Q: The site on glycine cleavage system H protein from Methylorubrum populi features a phenylalanine on a strand, among valines and acidic residues. How does this 92-residue minibinder meet it?

Target: MLRFTDEHEWLRLDGDVATVGITAHAAEQLGDLVFVELPKVGVKLTKGEAAAVVESVKAASDVYAPLSGEVTEVNEAALSDPASVGADPQGAGWLYRLKLDDVSAMDALMDEAAYADFAK

Starting binder: SEDERRQRRMLREMVREVIRIFVEEVEEWAREYPDTVEEMIERIDRRLERVARKYRGVENAREIIAHLRENLLRKYAEYIEEVAEEKGLGRQ

Predicted structure:
Amino acid sequence: MLRFTDEHEWLRLDGDVATVGITAHAAEQLGDLVFVELPKVGVKLTKGEAAAVVESVKAASDVYAPLSGEVTEVNEAALSDPASVGADPQGAGWLYRLKLDDVSAMDALMDEAAYADFAK
Amino acid sequence: SEDERRQRRMLREMVREVIRIFVEEVEEWAREYPDTVEEMIERIDRRLERVARKYRGVENAREIIAHLRENLLRKYAEYIEEVAEEKGLGRQ
């Protein structure tokens, strides 16, 4: 299940763990990333809390926790090579994984069609 | 918390300043032709040391600056090489 936020984050659910990243739209607007800061594994995040930072030569953006949960994994490749995030933002360019407090909260987020309409 | 928001804001300011310095020096070097690549990098590094001192309150500031410098050098490597080569080709 793939869902989106109005802050240009995507979530892909597998069991009770969501993989989180920035959308292709956000990556396109930012340009090549040169800096990524990710949350620490084990940290508990509340929905809407600033979780990560992504920066390009052109711009910077906070990446917000799309739902509440505990960080279970971070993408080390994104830290060591931030440009890889922009190359495949909704695939290999994922940022962190979040074990959700409430999996049903995914249902309130935008699906792909709704996000495409929101982001145009 | 207030401290976490302040640290994140200062981190973003530091990162933007490093990027600005790097881009300014590369663009100035590309336009102004007696400096070697090594001399340009030394100028960048002197300015980044001042940023590290200005932002010493940011957790891991020096490590973050060093990593960002490496990422920027990788991003600009082909451009820097092309400009340096154009200078050499202009004499041949």

A: Its first and third helices cover the target's Phe35, Val34 and Val57, while binder Arg12, Arg16 and Lys75 form salt bridges with target Asp62, Glu55 and Asp32, respectively. All structures and outcomes here are computed, and none has been measured. Each step is compared with the template, meaning the best design so far.

Q: What comes of changing binder leucine 11 to arginine and arginine 16 to threonine?

A: The design ranks about the same, so the template stays. Arg11 gains a salt bridge to target Glu37 but leaves Phe35. Thr16 hydrogen-bonds to target Glu55, giving up the salt bridge and the backbone bonds to Ser56 and Val57. Gain and loss may cancel.

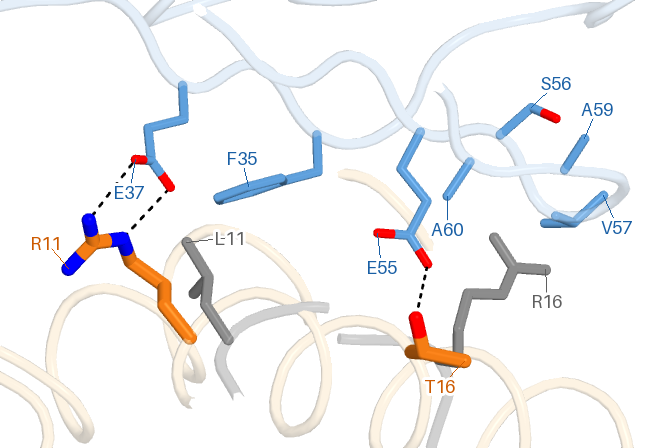
Arginine 16 to threonine and leucine 11 to arginine, with old side chains gray, new ones orange, and target residues including Phe35, Glu37 and Glu55 blue. Each close-up shows one of several predicted models, with close polar atoms joined by dashes; the text follows the consensus of the predictions, so the two can differ.

Q: And arginine 12 to tyrosine with isoleucine 19 to tyrosine?

A: That ranks far worse. Arg12 pairs with target Asp62 and Ile19 rests against target Val34 and Val57, but the variant cannot be placed reliably. Either swap could be responsible.

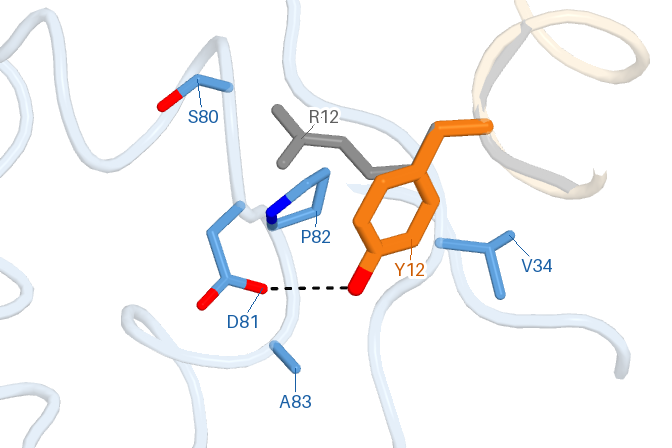
Arginine 12 to tyrosine, with the old binder overlaid on the new pose, near target Val34 and Ser80 to Ala83.

Q: What about leucine 72 to tyrosine alone?

A: It is a far poorer predicted binder. Leu72 touches target Val34, and with tyrosine no dependable arrangement emerges. The large, polar-tipped ring probably does not fit there.

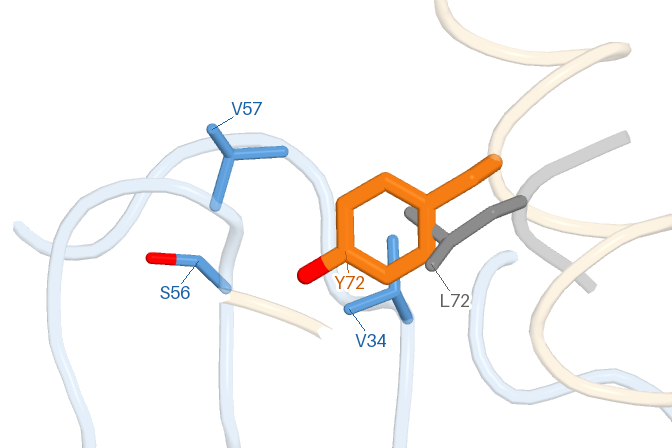
Leucine 72 to tyrosine beside target Val34, Ser56 and Val57.

Q: Arginine 8 to isoleucine, plus arginine 16 to tyrosine?

A: The pair is far inferior by the score. Arg8 hydrogen-bonds to the target backbone at Ala50, and Arg16 holds target Glu55 and the adjoining loop. Neither replacement offers arginine's charge, which may explain why the docking becomes uncertain.

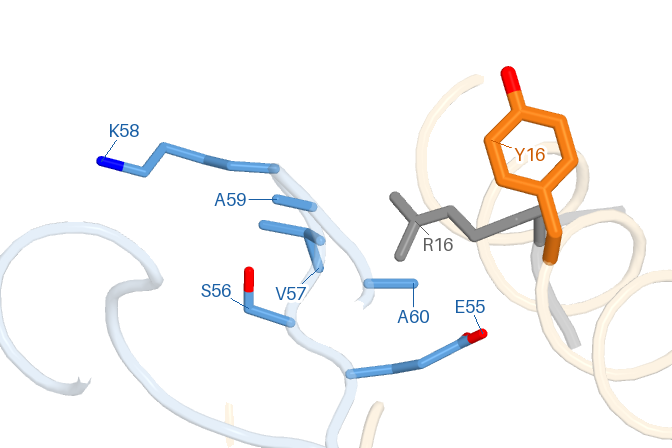
Arginine 16 to tyrosine beside target Glu55 through Ala60.

Q: How does arginine 8 to valine fare with arginine 12 to tyrosine?

A: It ranks far worse. The arginines that meet target Ala50 and Asp62 are both gone, and the resulting placement is too doubtful to reveal new contacts.

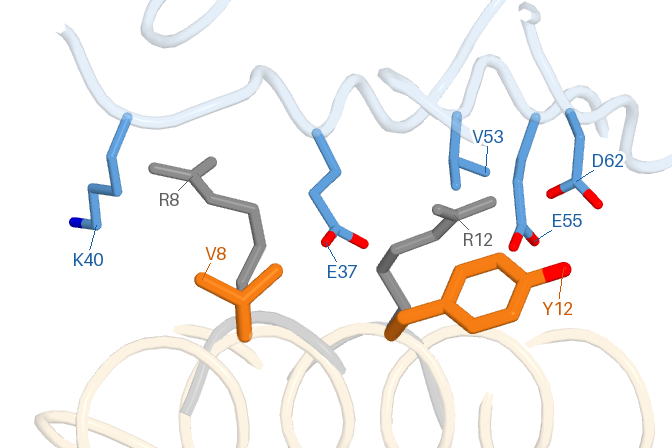
Arginine 12 to tyrosine and arginine 8 to valine, with the old binder overlaid on the new pose, near target Glu37, Val53 and Asp62.

Q: Glutamate 4 to aspartate and histidine 67 to asparagine?

A: This is a slightly better predicted binder and becomes the template. Glu4 sits near the like-charged target Glu49, whereas the shorter Asp4 makes no lasting contact. Asn67 stays against target Ser80 and adds a hydrogen bond to its backbone. Either could help, as could new salt bridges from binder Arg8 and Arg74 to target Glu37 and Asp81.

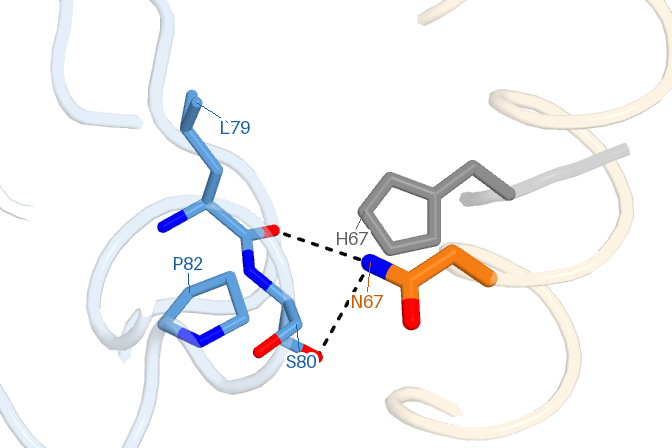
Histidine 67 to asparagine beside target Leu79, Ser80 and Pro82.

Q: What follows from glutamate 59 to arginine and isoleucine 64 to valine?

A: The result is level by the score, and neither swap is kept. Binder position 59, in a loop, goes from grazing target Lys40 to no stable contact. Val64 settles against target Phe35, while contacts elsewhere come and go.

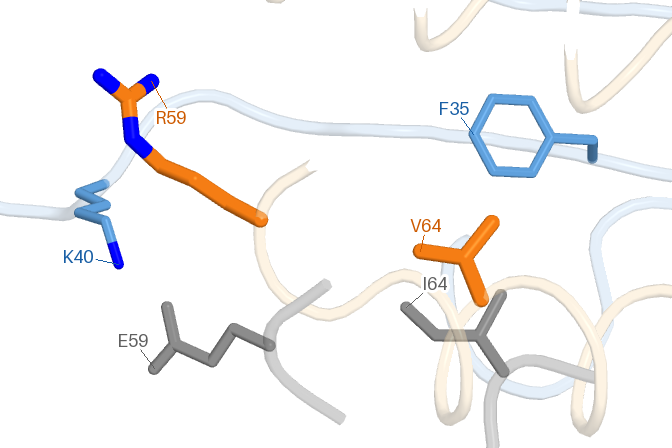
Isoleucine 64 to valine and glutamate 59 to arginine, with target Phe35 and Lys40.

Q: And isoleucine 64 to valine with asparagine 67 to phenylalanine?

A: It ranks worse. Phe67 spreads over target Phe35, Ser80 and Pro82 but loses the backbone hydrogen bond. Since Val64 appears tolerated in the previous step, the phenylalanine is the likelier cause, though it is not tested alone.

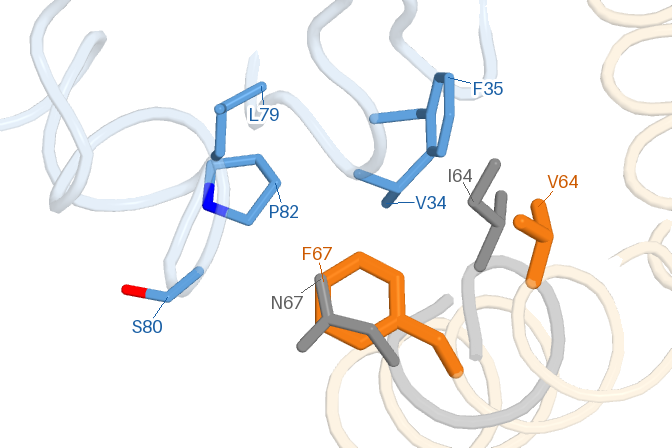
Asparagine 67 to phenylalanine and isoleucine 64 to valine, with target Phe35, Ser80 and Pro82.

Q: Isoleucine 19 to lysine, together with asparagine 71 to methionine?

A: That gives a far poorer predicted binder, with no trustworthy placement. Lysine brings charge to a position facing target Val34 and Val57, and methionine cannot reproduce Asn71's hydrogen bond to the Val34 backbone. Both are plausible costs.

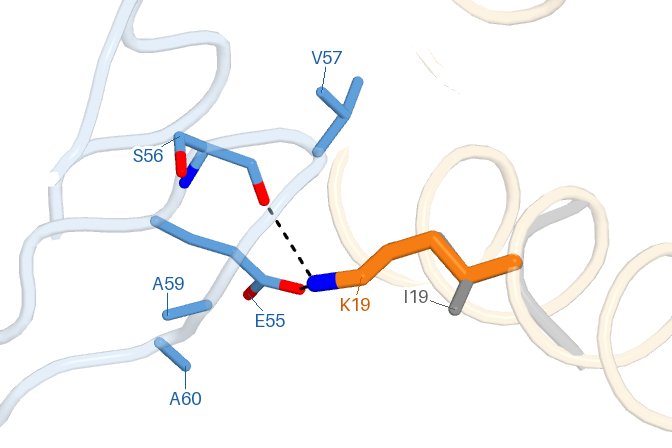
Isoleucine 19 to lysine, with the old binder overlaid on the new pose, near target Glu55, Ser56 and Val57.

Q: What does leucine 68 to phenylalanine do?

A: By the score it is far inferior. Leu68 lies against target Val34, and the ring leaves the binder without a convincing position. As at binder position 72, room appears limited.

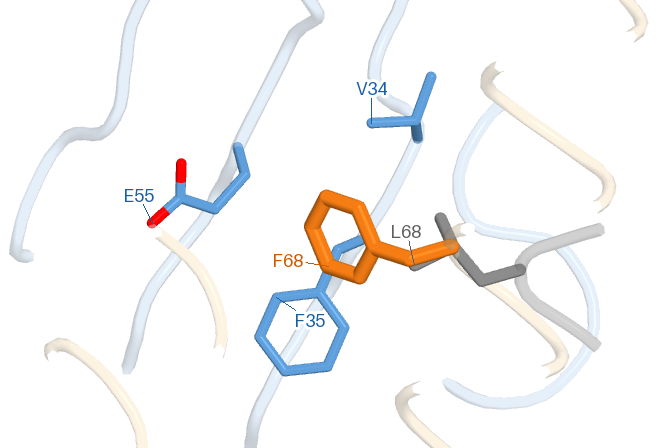
Leucine 68 to phenylalanine beside target Val34, Phe35 and Glu55.

Q: And leucine 11 to lysine?

A: It ranks better and is carried forward. Lys11 keeps leucine's contact with target Phe35 and Glu37 and adds a salt bridge to Glu37. A carbon chain with a charged tip seems to suit this border between nonpolar and acidic surface.

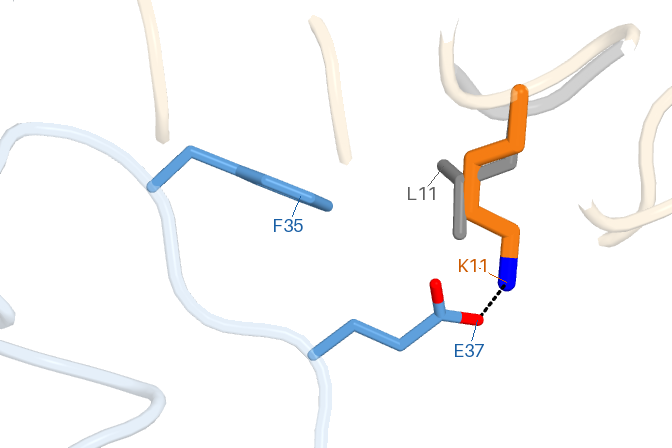
Leucine 11 to lysine beside target Phe35 and Glu37.

Q: Methionine 10 to glutamate with tyrosine 76 to asparagine?

A: The design ranks far worse. Direct contacts do not explain it: before and after, position 10 has no regular partner and position 76 only brushes target Val57. Binder Arg16 loses its links to target Glu55 and Ser56, suggesting an indirect effect.

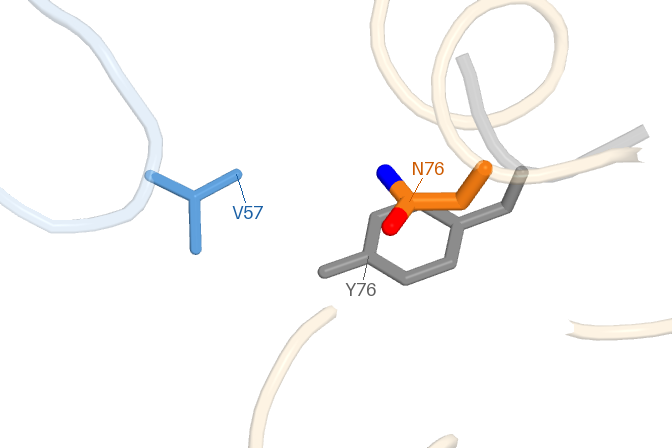
Tyrosine 76 to asparagine beside target Val57.

Q: How about lysine 11 to leucine and leucine 72 to valine?

A: This is a far poorer predicted binder. Leu11 forfeits the salt bridge to target Glu37, while Val72 still reaches target Val34. Binder Arg16 also loses its backbone bonds to target Ser56 and Val57.

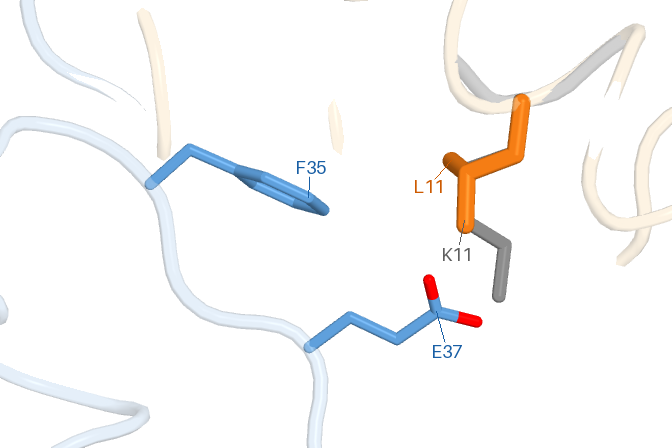
Lysine 11 to leucine beside target Phe35 and Glu37.

Q: Arginine 20 to glutamine and lysine 75 to histidine?

A: The pair is superior by the score, and both enter the template. His75 trades lysine's salt bridge with target Asp32 for a hydrogen bond, stays on Val57 and also reaches Val34. That closer fit may be the reason, although position 20, without a consistent target contact either way, could contribute indirectly.

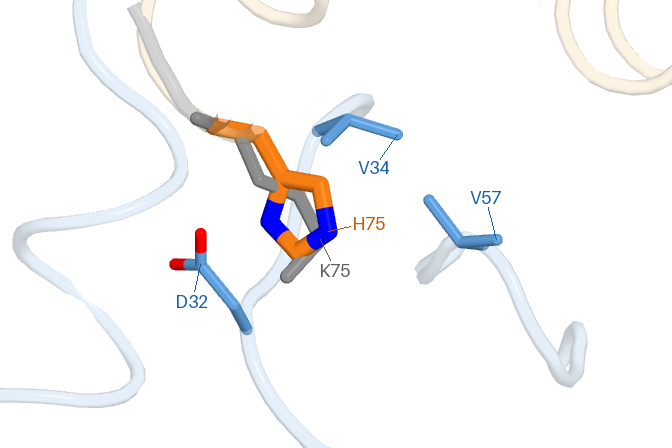
Lysine 75 to histidine beside target Asp32, Val34 and Val57.

Q: What happens with leucine 72 to valine by itself?

A: It ranks about the same, and the template keeps leucine. Either side chain touches target Val34. This suggests that losing Lys11 drives the earlier paired drop, although the template has since changed.

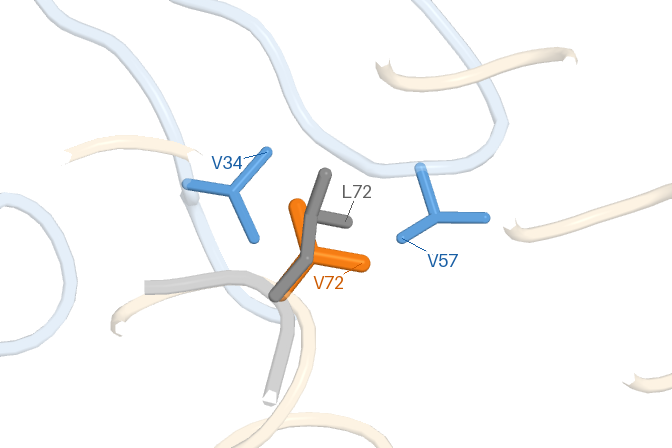
Leucine 72 to valine beside target Val34 and Val57.

Q: Valine 15 to methionine and isoleucine 64 to leucine?

A: Together they are far inferior by the score. Position 15 still leans on target Phe35 and position 64 still skims it, so these contacts explain little. Binder Ile19 loses target Val34, perhaps because the longer methionine shifts the helix.

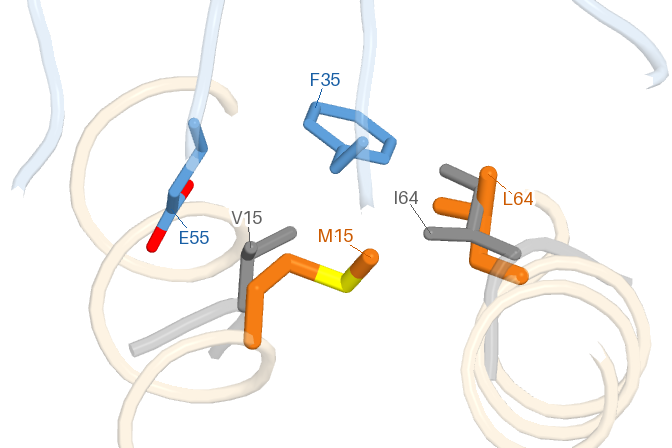
Valine 15 to methionine and isoleucine 64 to leucine, with target Phe35 and Glu55.

Q: And lysine 11 to histidine with arginine 12 to asparagine?

A: That ranks far worse. His11 meets target Phe35 and Asn12 hardly reaches target Glu37. The salt bridges to Glu37 and Asp62 both disappear, a likely cause of the drop.

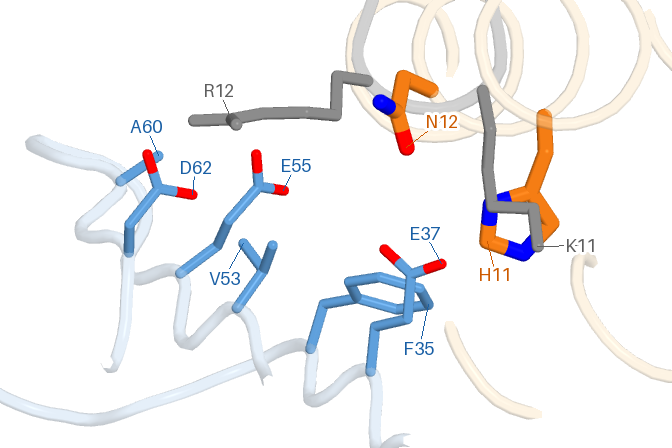
Lysine 11 to histidine and arginine 12 to asparagine, with target Phe35, Glu37 and Asp62.

Q: What about isoleucine 19 to histidine?

A: It makes a far poorer predicted binder. His19 stays on target Val57 and hydrogen-bonds to its backbone, but both it and binder His75 lose target Val34. The new bond apparently cannot make up for that nonpolar contact.

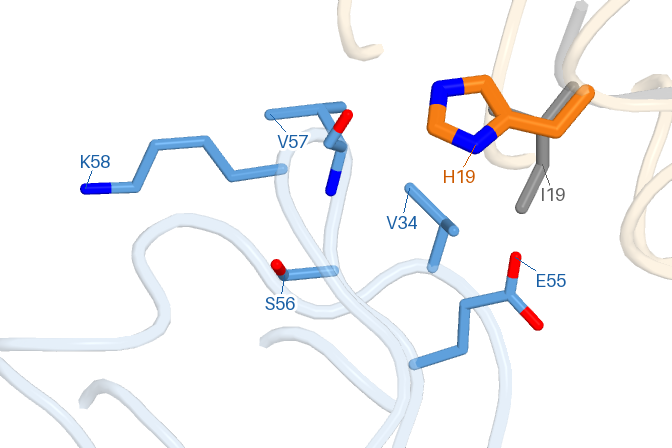
Isoleucine 19 to histidine beside target Val34, Glu55 and Val57.

Q: Which design comes out on top?

A: The one carrying Asp4, Lys11, Gln20, Asn67 and His75. It ranks far better than the start, and its interface is predicted with confidence.

Its sequence is: SEDDRRQRRMKREMVREVIQIFVEEVEEWAREYPDTVEEMIERIDRRLERVARKYRGVENAREIIANLRENLLRHYAEYIEEVAEEKGLGRQ

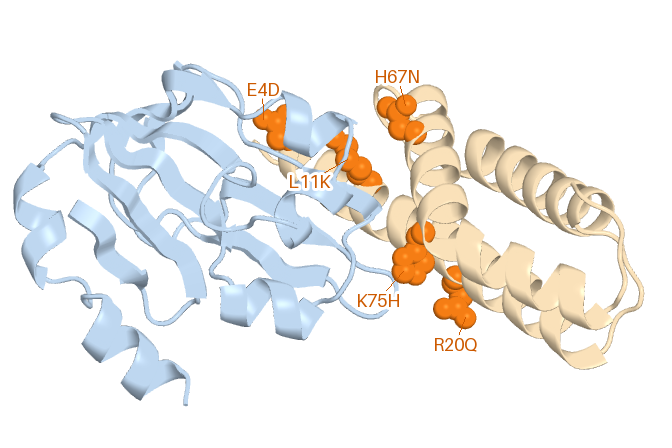
The whole final complex, with the target pale blue, the binder pale orange and side chains that differ from the start as orange spheres.

Q: So what does this target want from a binder?

A: The predictions favor modestly sized aliphatic side chains over its nonpolar patch: binder Val15 on target Phe35, and binder Ile19, Leu68 and Leu72 around target Val34, with valine tolerated at 72. Alongside, they favor long, positive side chains on the first helix, with Lys11, Arg12 and Arg16 meeting target Glu37, Asp62 and Glu55. On the third helix they favor compact hydrogen-bonding residues: Asn71 for the target's Val34 backbone, His75 for its Asp32, and possibly Asn67 near its Ser80.

They disfavor aromatic rings at binder positions 68 and 72, histidine at 19, and generally the removal of those positive charges. Many of the other preferences rest on paired swaps and are less certain. Even residues with little target contact, such as binder Met10 and Tyr76, should not be assumed free to change.